# Reading a nanobody's interface with a ThiS family protein

The starting design is a 115-residue nanobody, modelled against one face of a bacterial ThiS family protein. No experiments are involved: every structure and binding effect here is a computational prediction.

Target sequence: MPITIKLTTNFLRREAGFGDYEVPERVKTVSDFLAHMGKRTGFLFTNAGGTRLRPDIELTLNDKDIAFFPKGIQTPLKEGDALDISLTPLGGG

Starting nanobody: EVQLVESGGGLVQTGDSLRLSCAASGSLSSFSVVAWFRQAPGKQRELVARVERDGDIKYADFAKVRFTISRDTAKQTVYLQMSSLRPEDTAVYYCAVVLYHEAYWGQGTQVTVSS

Predicted structure:
């Protein structure tokens, strides 16, 4: 059964689907969702292997940075989860 | 490699105030998040307060009236000012930061509040 999450983003604002987003049933984790959105938008959210967020992407799940979750982006999504995906310019390293 | 050292914990009485400090080896401005967590015996580690790089601050419901997170970027130090302490605040308090999507944790400082 598909779930619905509350999606917000700062870089697809005008035409982005924020608000309630119905997630395909095959999408189980945050990482799966990022791959799903990557296919929809053409935007790469992670490294090639899908295991790490890009440095310039910030992601919170229910107002907590994904880095504080034990499984990181492998954290399962649940009905009603709030997911914020933000693109933030980083200084050169 | 970020190193975090908490200090300021101890045994206090109900109603006391206590200030925790967390010295960071890196620049606080480099971290996307700076936070305090706590873990009481037998419980899961829970967020107390966090501040994001842009200055946005969030407190857990139990903390928003009695606790204040702050930082001194000149000293690379994060603080948690705790007031009106209660026995249920007894826990190990952890400083944490996020750099490039990696979380770094201190070893924790024990706060024990006696009745």
């Amino acid at each position: 059964m598909p779930i619905t999450i509350k999606l917000t983003t700062n870089f697809l604002r005008r035409e982005a689907g924020f608000g309630d987003y119905e997630v395909p049933e095959r999408v189980k984790t945050v990482s799966d969702f990022l791959a799903h959105m990557g296919k929809r938008t053409g935007f790469l959210f992670t490294n090639a292997g899908g295991t790490r967020l890009r440095p310039d992407i910030e992601l919170t799940l229910n107002d907590k940075d994904i880095a504080f979750f034990p499984k990181g982006i492998q954290t399962p999504l649940k009905e009603g989860d709030a997911l914020d995906i933000s693109l933030t310019p980083l200084g050169g390293g | 490699e970020v190193q975090l050292v908490e200090s300021g914990g101890g045994l206090v009485q109900t109603g006391d105030s206590l200030r925790l400090s967390c010295a960071a080896s890196g620049s606080l401005s480099s971290f996307s998040v700076v936070a305090w967590f706590r873990q009481a015996p037998g419980k899961q580690r829970e967020l107390v307060a966090r501040v994001e790089r842009d200055g946005d601050i969030k407190y857990a419901d139990f903390a928003k009236v009695r606790f204040t997170i702050s930082r001194d970027t000149a000293k690379q130090t994060v603080y948690l000012q705790m007031s009106s302490l209660r026995p249920e605040d007894t826990a190990v308090y952890y400083c944490a930061v996020v750099l490039y999507h990696e979380a770094y944790w201190g070893q924790g400082t024990q706060v024990t509040v006696s009745s």

Numbering is sequential along each chain, with no antibody scheme. The nanobody surrounds the target's helical Phe68 with Val33 and Ala35 of CDR1, Ala96, Val98 and Ala103 of CDR3, and framework residues Phe37 and Trp105. To the sides, its Lys58 pairs with target Asp63, and its His101 meets the target near Leu53.

Each design places mutations in the incumbent, the best nanobody so far, and is compared with it.

## Around the target's Phe68

Can p.Ala35Gly + p.Tyr100Phe be regarded as beneficial for engaging the target? No, the pair is predicted to be detrimental. Glycine removes the methyl group that rests on target Phe68, while Tyr100 in CDR3 has no lasting contact to lose. The design has no reliable placement, and neither mutation can be blamed individually.

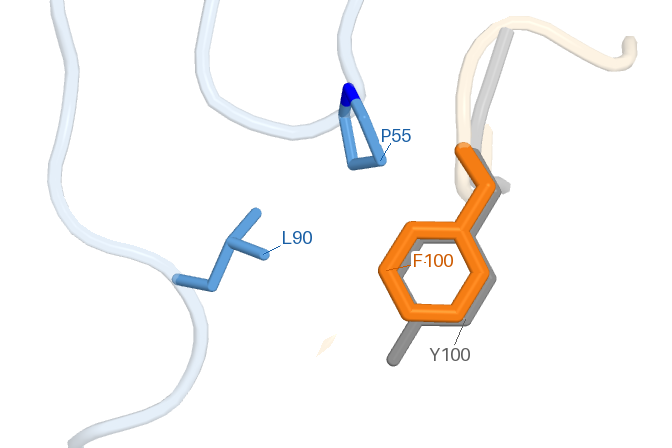
p.Tyr100Phe near target Pro55 and Leu90, with the old side chain gray, the new one orange and target residues blue. Only one of the repeated predictions is pictured each time, with dashes for its possible hydrogen bonds; the discussion ignores those that don't recur across predictions.

How would binding shift with p.Arg50Lys + p.Ala103Trp? It would likely weaken. Arg50 in CDR2 only grazes target Asp63, but Ala103 nestles against target Ala67 and Phe68. The binding position becomes uncertain, possibly because tryptophan needs too much room, although the lysine may contribute.

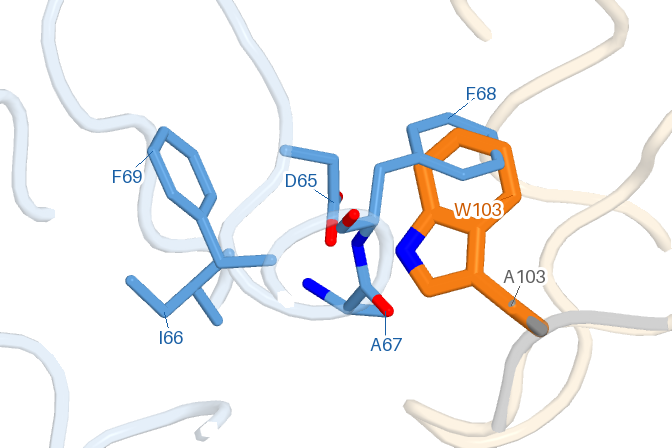
p.Ala103Trp overlaid on the incumbent's pose, beside target Ala67 and Phe68.

Does p.Ala103Asp bring stronger binding than the incumbent's? No, predicted binding weakens, and no dependable complex emerges. A carboxylate against target Ala67 and Phe68 would probably give up water without gaining a charged partner.

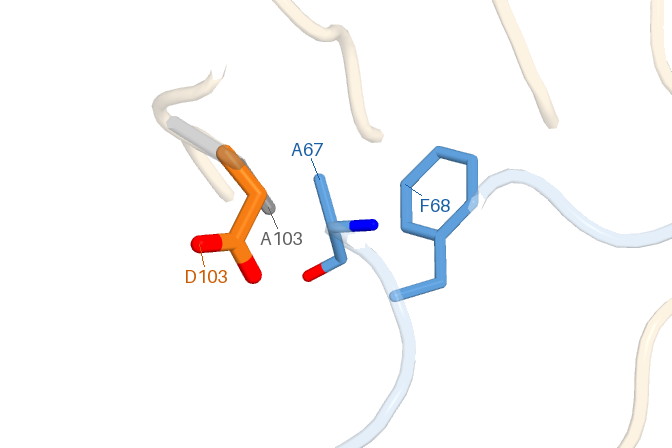
p.Ala103Asp superimposed on the incumbent's pose, with target Ala67 and Phe68.

Is it true that p.Ala103Phe would impair recognition? Yes, recognition is expected to suffer. Phenylalanine is nonpolar, like the target's Ala67 and Phe68, yet alanine's contacts give way to an uncertain fit. Size appears to matter as well as polarity.

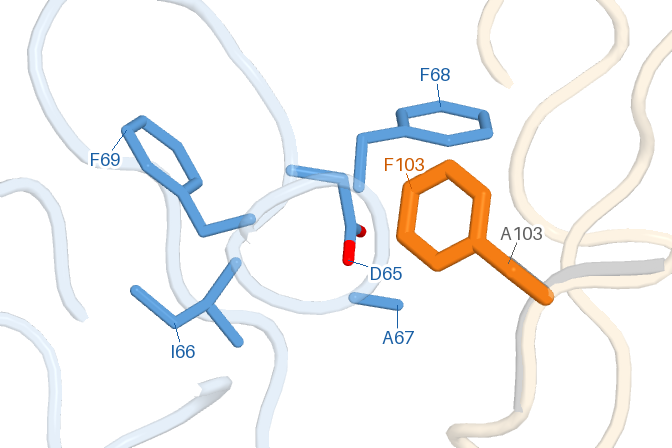
p.Ala103Phe laid onto the incumbent's pose, with target Asp65 through Phe69.

## The flanking contacts and the central patch

What is the likely effect of p.His101Tyr? Likely a loss in binding. His101 lies against target Leu53 and hydrogen-bonds to the backbone of target Arg54 and Ile57. The mutant finds no convincing placement; the longer tyrosine presumably cannot reproduce the geometry of histidine's ring nitrogens.

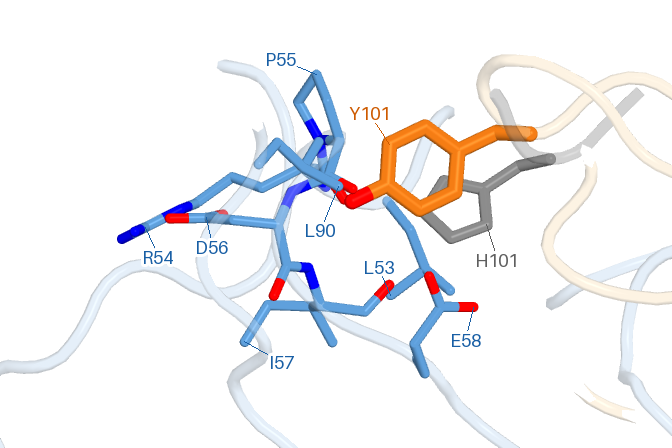
p.His101Tyr overlaid on the incumbent's pose, near target Leu53, Arg54 and Ile57.

Can p.Val33Asp + p.Arg53Thr be considered beneficial? No, the prediction is unfavorable. Val33 touches target Asp65 and Phe68, whereas the nanobody's Arg53 in CDR2 has no consistent partner. Placing a negative charge beside Asp65 could explain why the fit becomes doubtful, but neither mutation is tested alone.

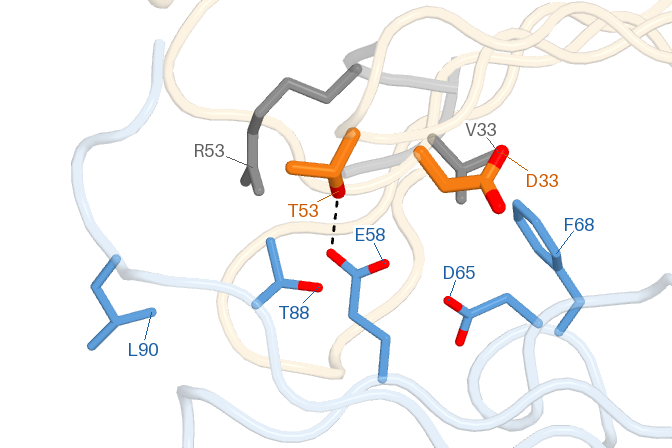
p.Val33Asp + p.Arg53Thr, with target Asp65, Phe68 and Thr88.

How would binding respond to p.Lys58Asn? It would probably weaken. Lys58 in CDR2 leans on target Asp63 and forms a salt bridge with it. Short, neutral asparagine cannot supply that charge pair, a plausible reason why the model no longer settles on a pose.

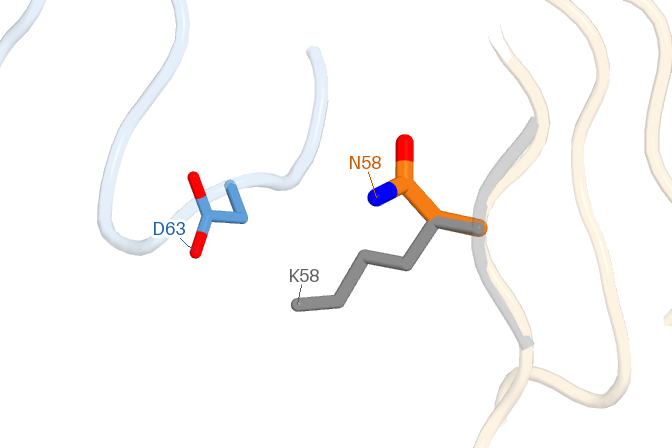
p.Lys58Asn superimposed on the incumbent's pose, with target Asp63.

Does p.Glu52Gln + p.Ala103Tyr outdo the incumbent? No, computed binding weakens, and the placement is unreliable. Glu52 in CDR2 makes no regular contact. Tyrosine puts another large ring where Ala103 meets target Ala67 and Phe68, so crowding is a reasonable suspect, though the glutamine's part is unknown.

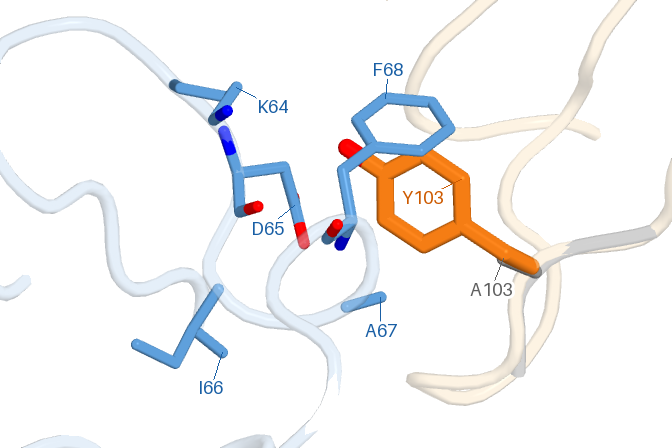
p.Ala103Tyr laid onto the incumbent's pose, with target Lys64 through Phe68.

Is it true that p.Arg50His would impair recognition? No, recognition is predicted to improve, and this design becomes the incumbent. Both arginine and histidine merely brush target Asp63, so the contacts do not explain the gain. The more compact histidine may simply be easier to accommodate.

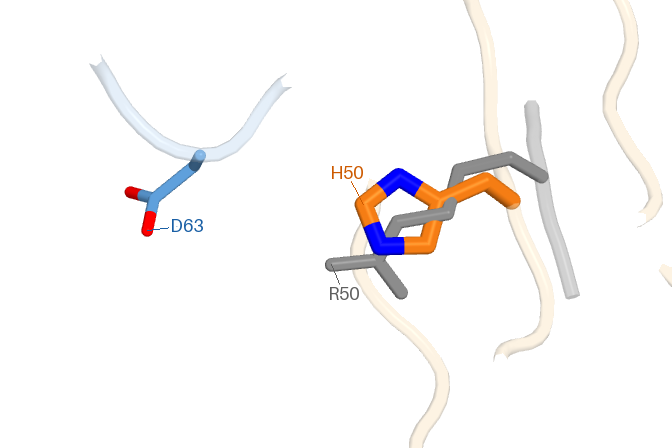
p.Arg50His beside target Asp63.

## The nonpolar lining

What is the likely effect of p.Glu52Gln + p.Ala96Asp? Likely a large loss in binding. Glu52 now just reaches target Thr60, while Ala96 sits against target Phe68. The mutant has no trustworthy pose. Burying a charge beside that ring seems the likelier cause, but the effects are not separated.

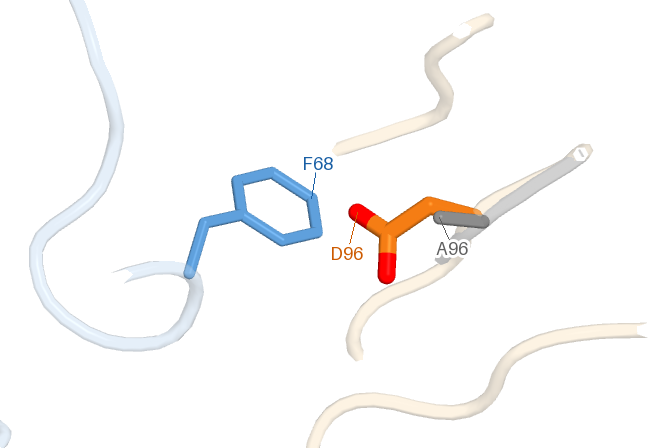
p.Ala96Asp overlaid on the incumbent's pose, with target Phe68.

Can p.His50Arg + p.Ala103Pro be regarded as beneficial? No, it is predicted to be highly detrimental, with no clear docking position. Arginine undoes the favorable mutation near target Asp63, and proline replaces the alanine touching target Ala67 and Phe68. The reversal prevents a separate verdict on proline.

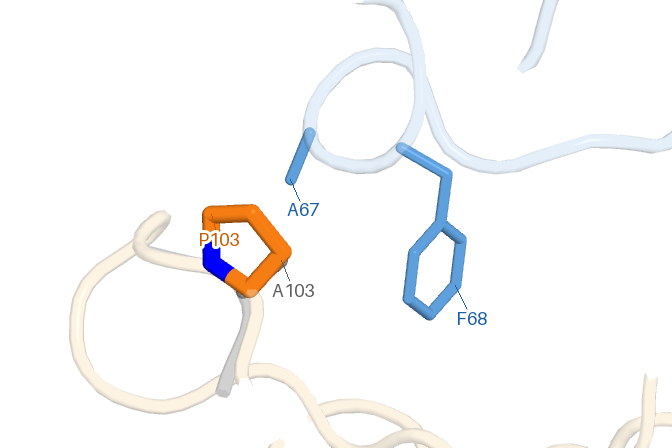
p.Ala103Pro with target Ala67 and Phe68.

How would binding shift with p.Ala103Ile? It would likely weaken sharply. Alanine's fit against target Ala67 and Phe68 is replaced by an unresolved arrangement. Even without an aromatic ring, a bulky, branched side chain seems too much for this space.

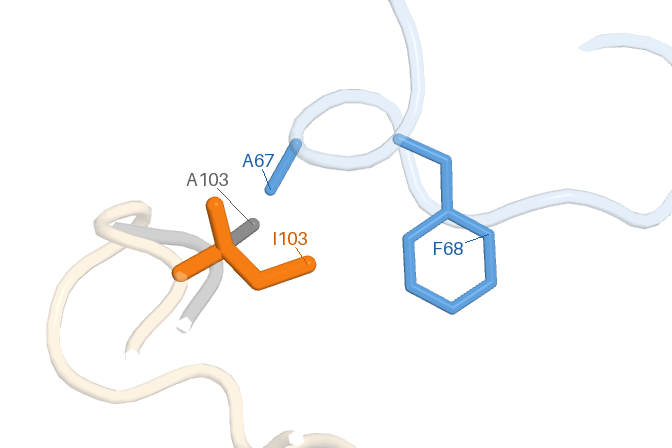
p.Ala103Ile with target Ala67 and Phe68.

Does p.Val33Ser + p.Ala96Val strengthen binding? No, modelled binding weakens, and the pose is in doubt. Both original residues touch target Phe68, and Val33 also meets target Asp65. Serine offers less nonpolar surface while valine adds bulk at position 96; either could disturb the fit.

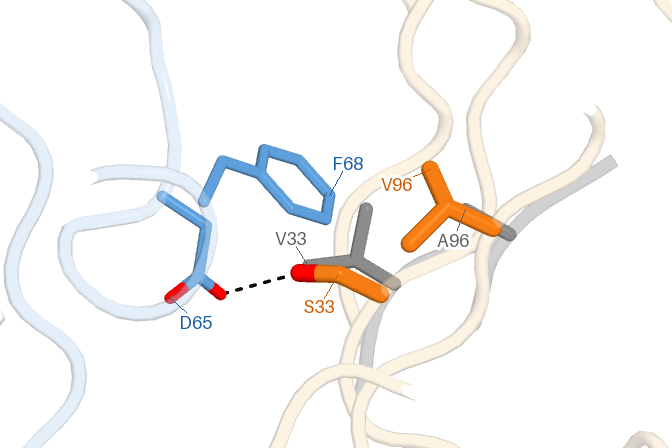
p.Val33Ser + p.Ala96Val with target Asp65 and Phe68.

Is it true that p.Val33Ser + p.His101Tyr would impair recognition? Yes, severely, according to the prediction, and no stable placement is found. The pair removes both the valine against target Phe68 and the histidine bonded to the target's backbone. Tyrosine is already unfavorable alone, so serine's share remains unclear.

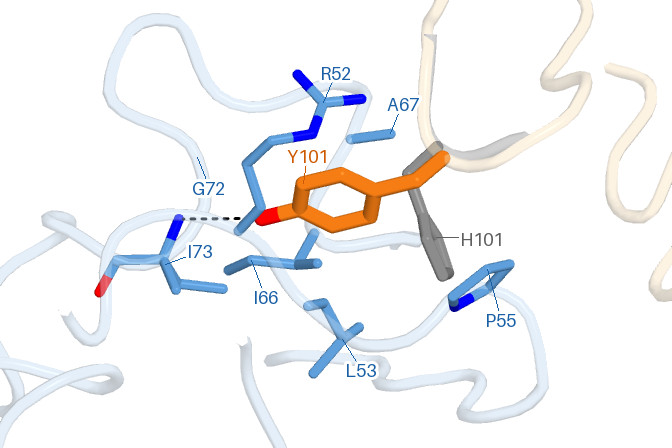
p.His101Tyr with target Leu53, Pro55 and Ala67.

## CDR2 and the target's aspartates

What is the likely effect of p.Glu52Arg + p.Ala103Pro? Likely a gain in binding, making this the incumbent. Where glutamate grazes target Thr60, arginine forms a salt bridge with target Asp84 and a hydrogen bond to target Ser86. Pro103 keeps the contact with target Phe68 but not Ala67.

Elsewhere, the nanobody's Leu47 gains contact with target Lys64, and His50 hydrogen-bonds to the backbone of target Asp63 and Asp65. The new charge pair is an appealing explanation, but neither mutation is isolated. Proline is at least compatible with this setting.

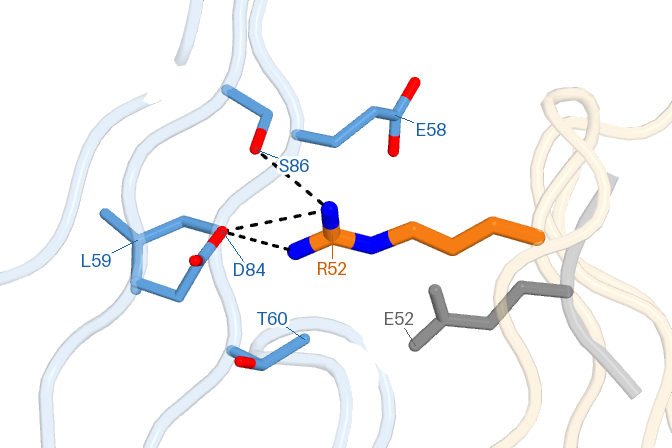
p.Glu52Arg with target Thr60, Asp84 and Ser86.

Can p.His50Arg + p.Val98Asn be considered beneficial? No, a large loss is predicted. Arginine gives up histidine's backbone bonds and its contact with target Phe68, only skimming target Asp65. Asn98 still touches target Ala67 and Phe68, but is more polar than valine. The nanobody's Leu47 and Arg52 also lose their partners, suggesting a wider disturbance to which either mutation could contribute.

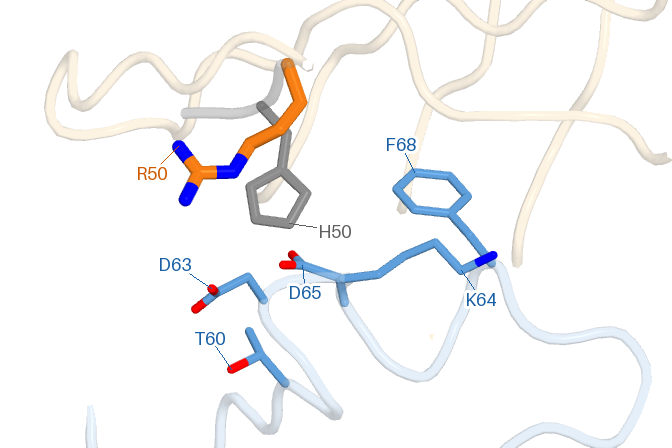
p.His50Arg with target Asp63, Asp65 and Phe68.

How would binding shift with p.Ser30Arg + p.Lys58Arg? It would probably strengthen, and both mutations carry forward. Position 30 in CDR1 has no persistent contact before or after, and Arg58 keeps lysine's packing and salt bridge with target Asp63. These contacts leave the gain unexplained. Arginine's broader charged group, or the added positive charge at position 30, might help.

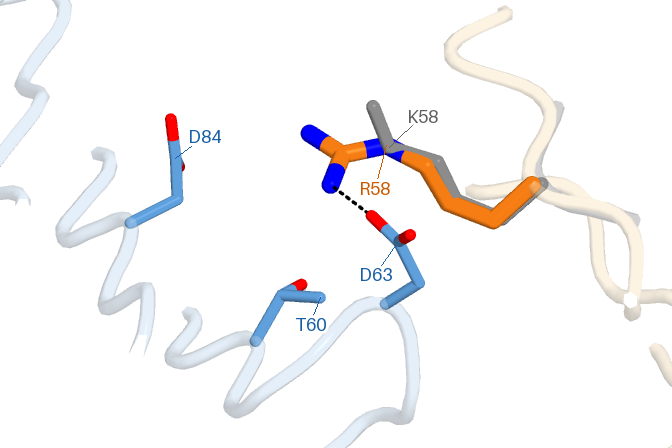
p.Lys58Arg with target Thr60, Asp63 and Asp84.

Does p.Arg58Glu + p.His101Met bind more strongly than the incumbent? No, predicted binding falls steeply, leaving no credible pose. Glutamate would face target Asp63 with a like charge, and methionine cannot replace histidine's hydrogen bonds to the backbone of target Arg54 and Ile57. Both could plausibly contribute.

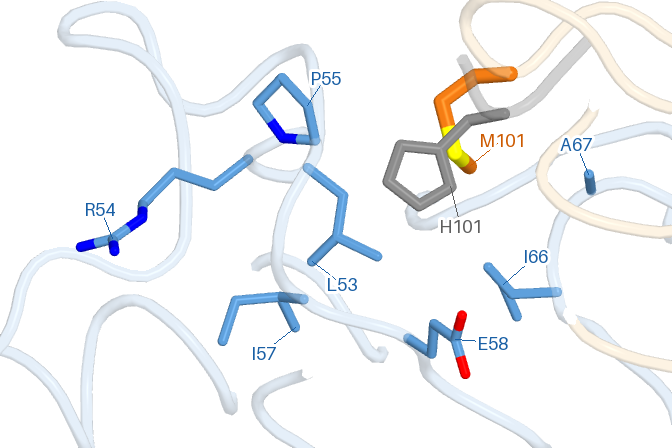
p.His101Met with target Leu53, Arg54 and Ile57.

## What this target wants

The best design carries p.Ser30Arg + p.Arg50His + p.Glu52Arg + p.Lys58Arg + p.Ala103Pro. It is predicted to bind far better than the start, with a confidently modelled interface.

Its sequence: EVQLVESGGGLVQTGDSLRLSCAASGSLSRFSVVAWFRQAPGKQRELVAHVRRDGDIRYADFAKVRFTISRDTAKQTVYLQMSSLRPEDTAVYYCAVVLYHEPYWGQGTQVTVSS

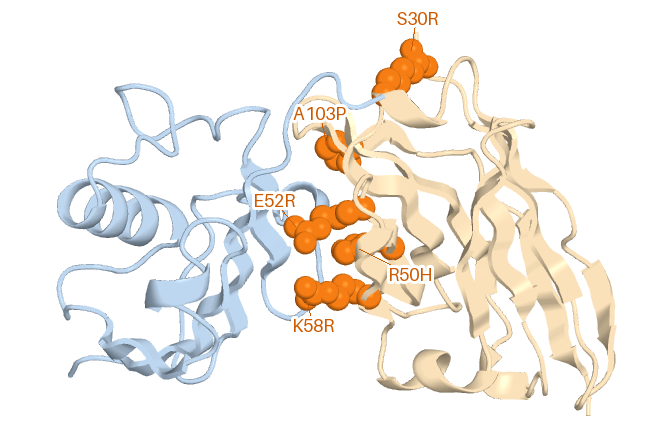
The whole final complex, with the target pale blue, the nanobody pale orange and side chains differing from the start as orange spheres.

The predictions favor a close, nonpolar enclosure for target Phe68, built from the nanobody's Val33, Ala35, Phe37, Ala96, Val98, Pro103 and Trp105. Position 103 appears to need a compact side chain: alanine, or proline in the company of His50 and Arg52.

Around that core, the models prefer histidine at nanobody positions 50 and 101. In the best design, His50 touches target Lys64 and Phe68 and bonds to the backbone of Asp65, while His101 bonds to the backbone of target Arg54 and Ile57. Long, positive side chains suit nanobody positions 52 and 58, facing target Asp84 and Asp63 respectively. Arg30 is retained without evidence of a benefit of its own.

The predictions argue against bulk or negative charge at position 103, losing the positive charge at 58, and replacing either histidine. On weaker evidence from paired mutations, they also discourage polar or acidic substitutions at nanobody positions 33, 96 and 98, which line the enclosure around target Phe68.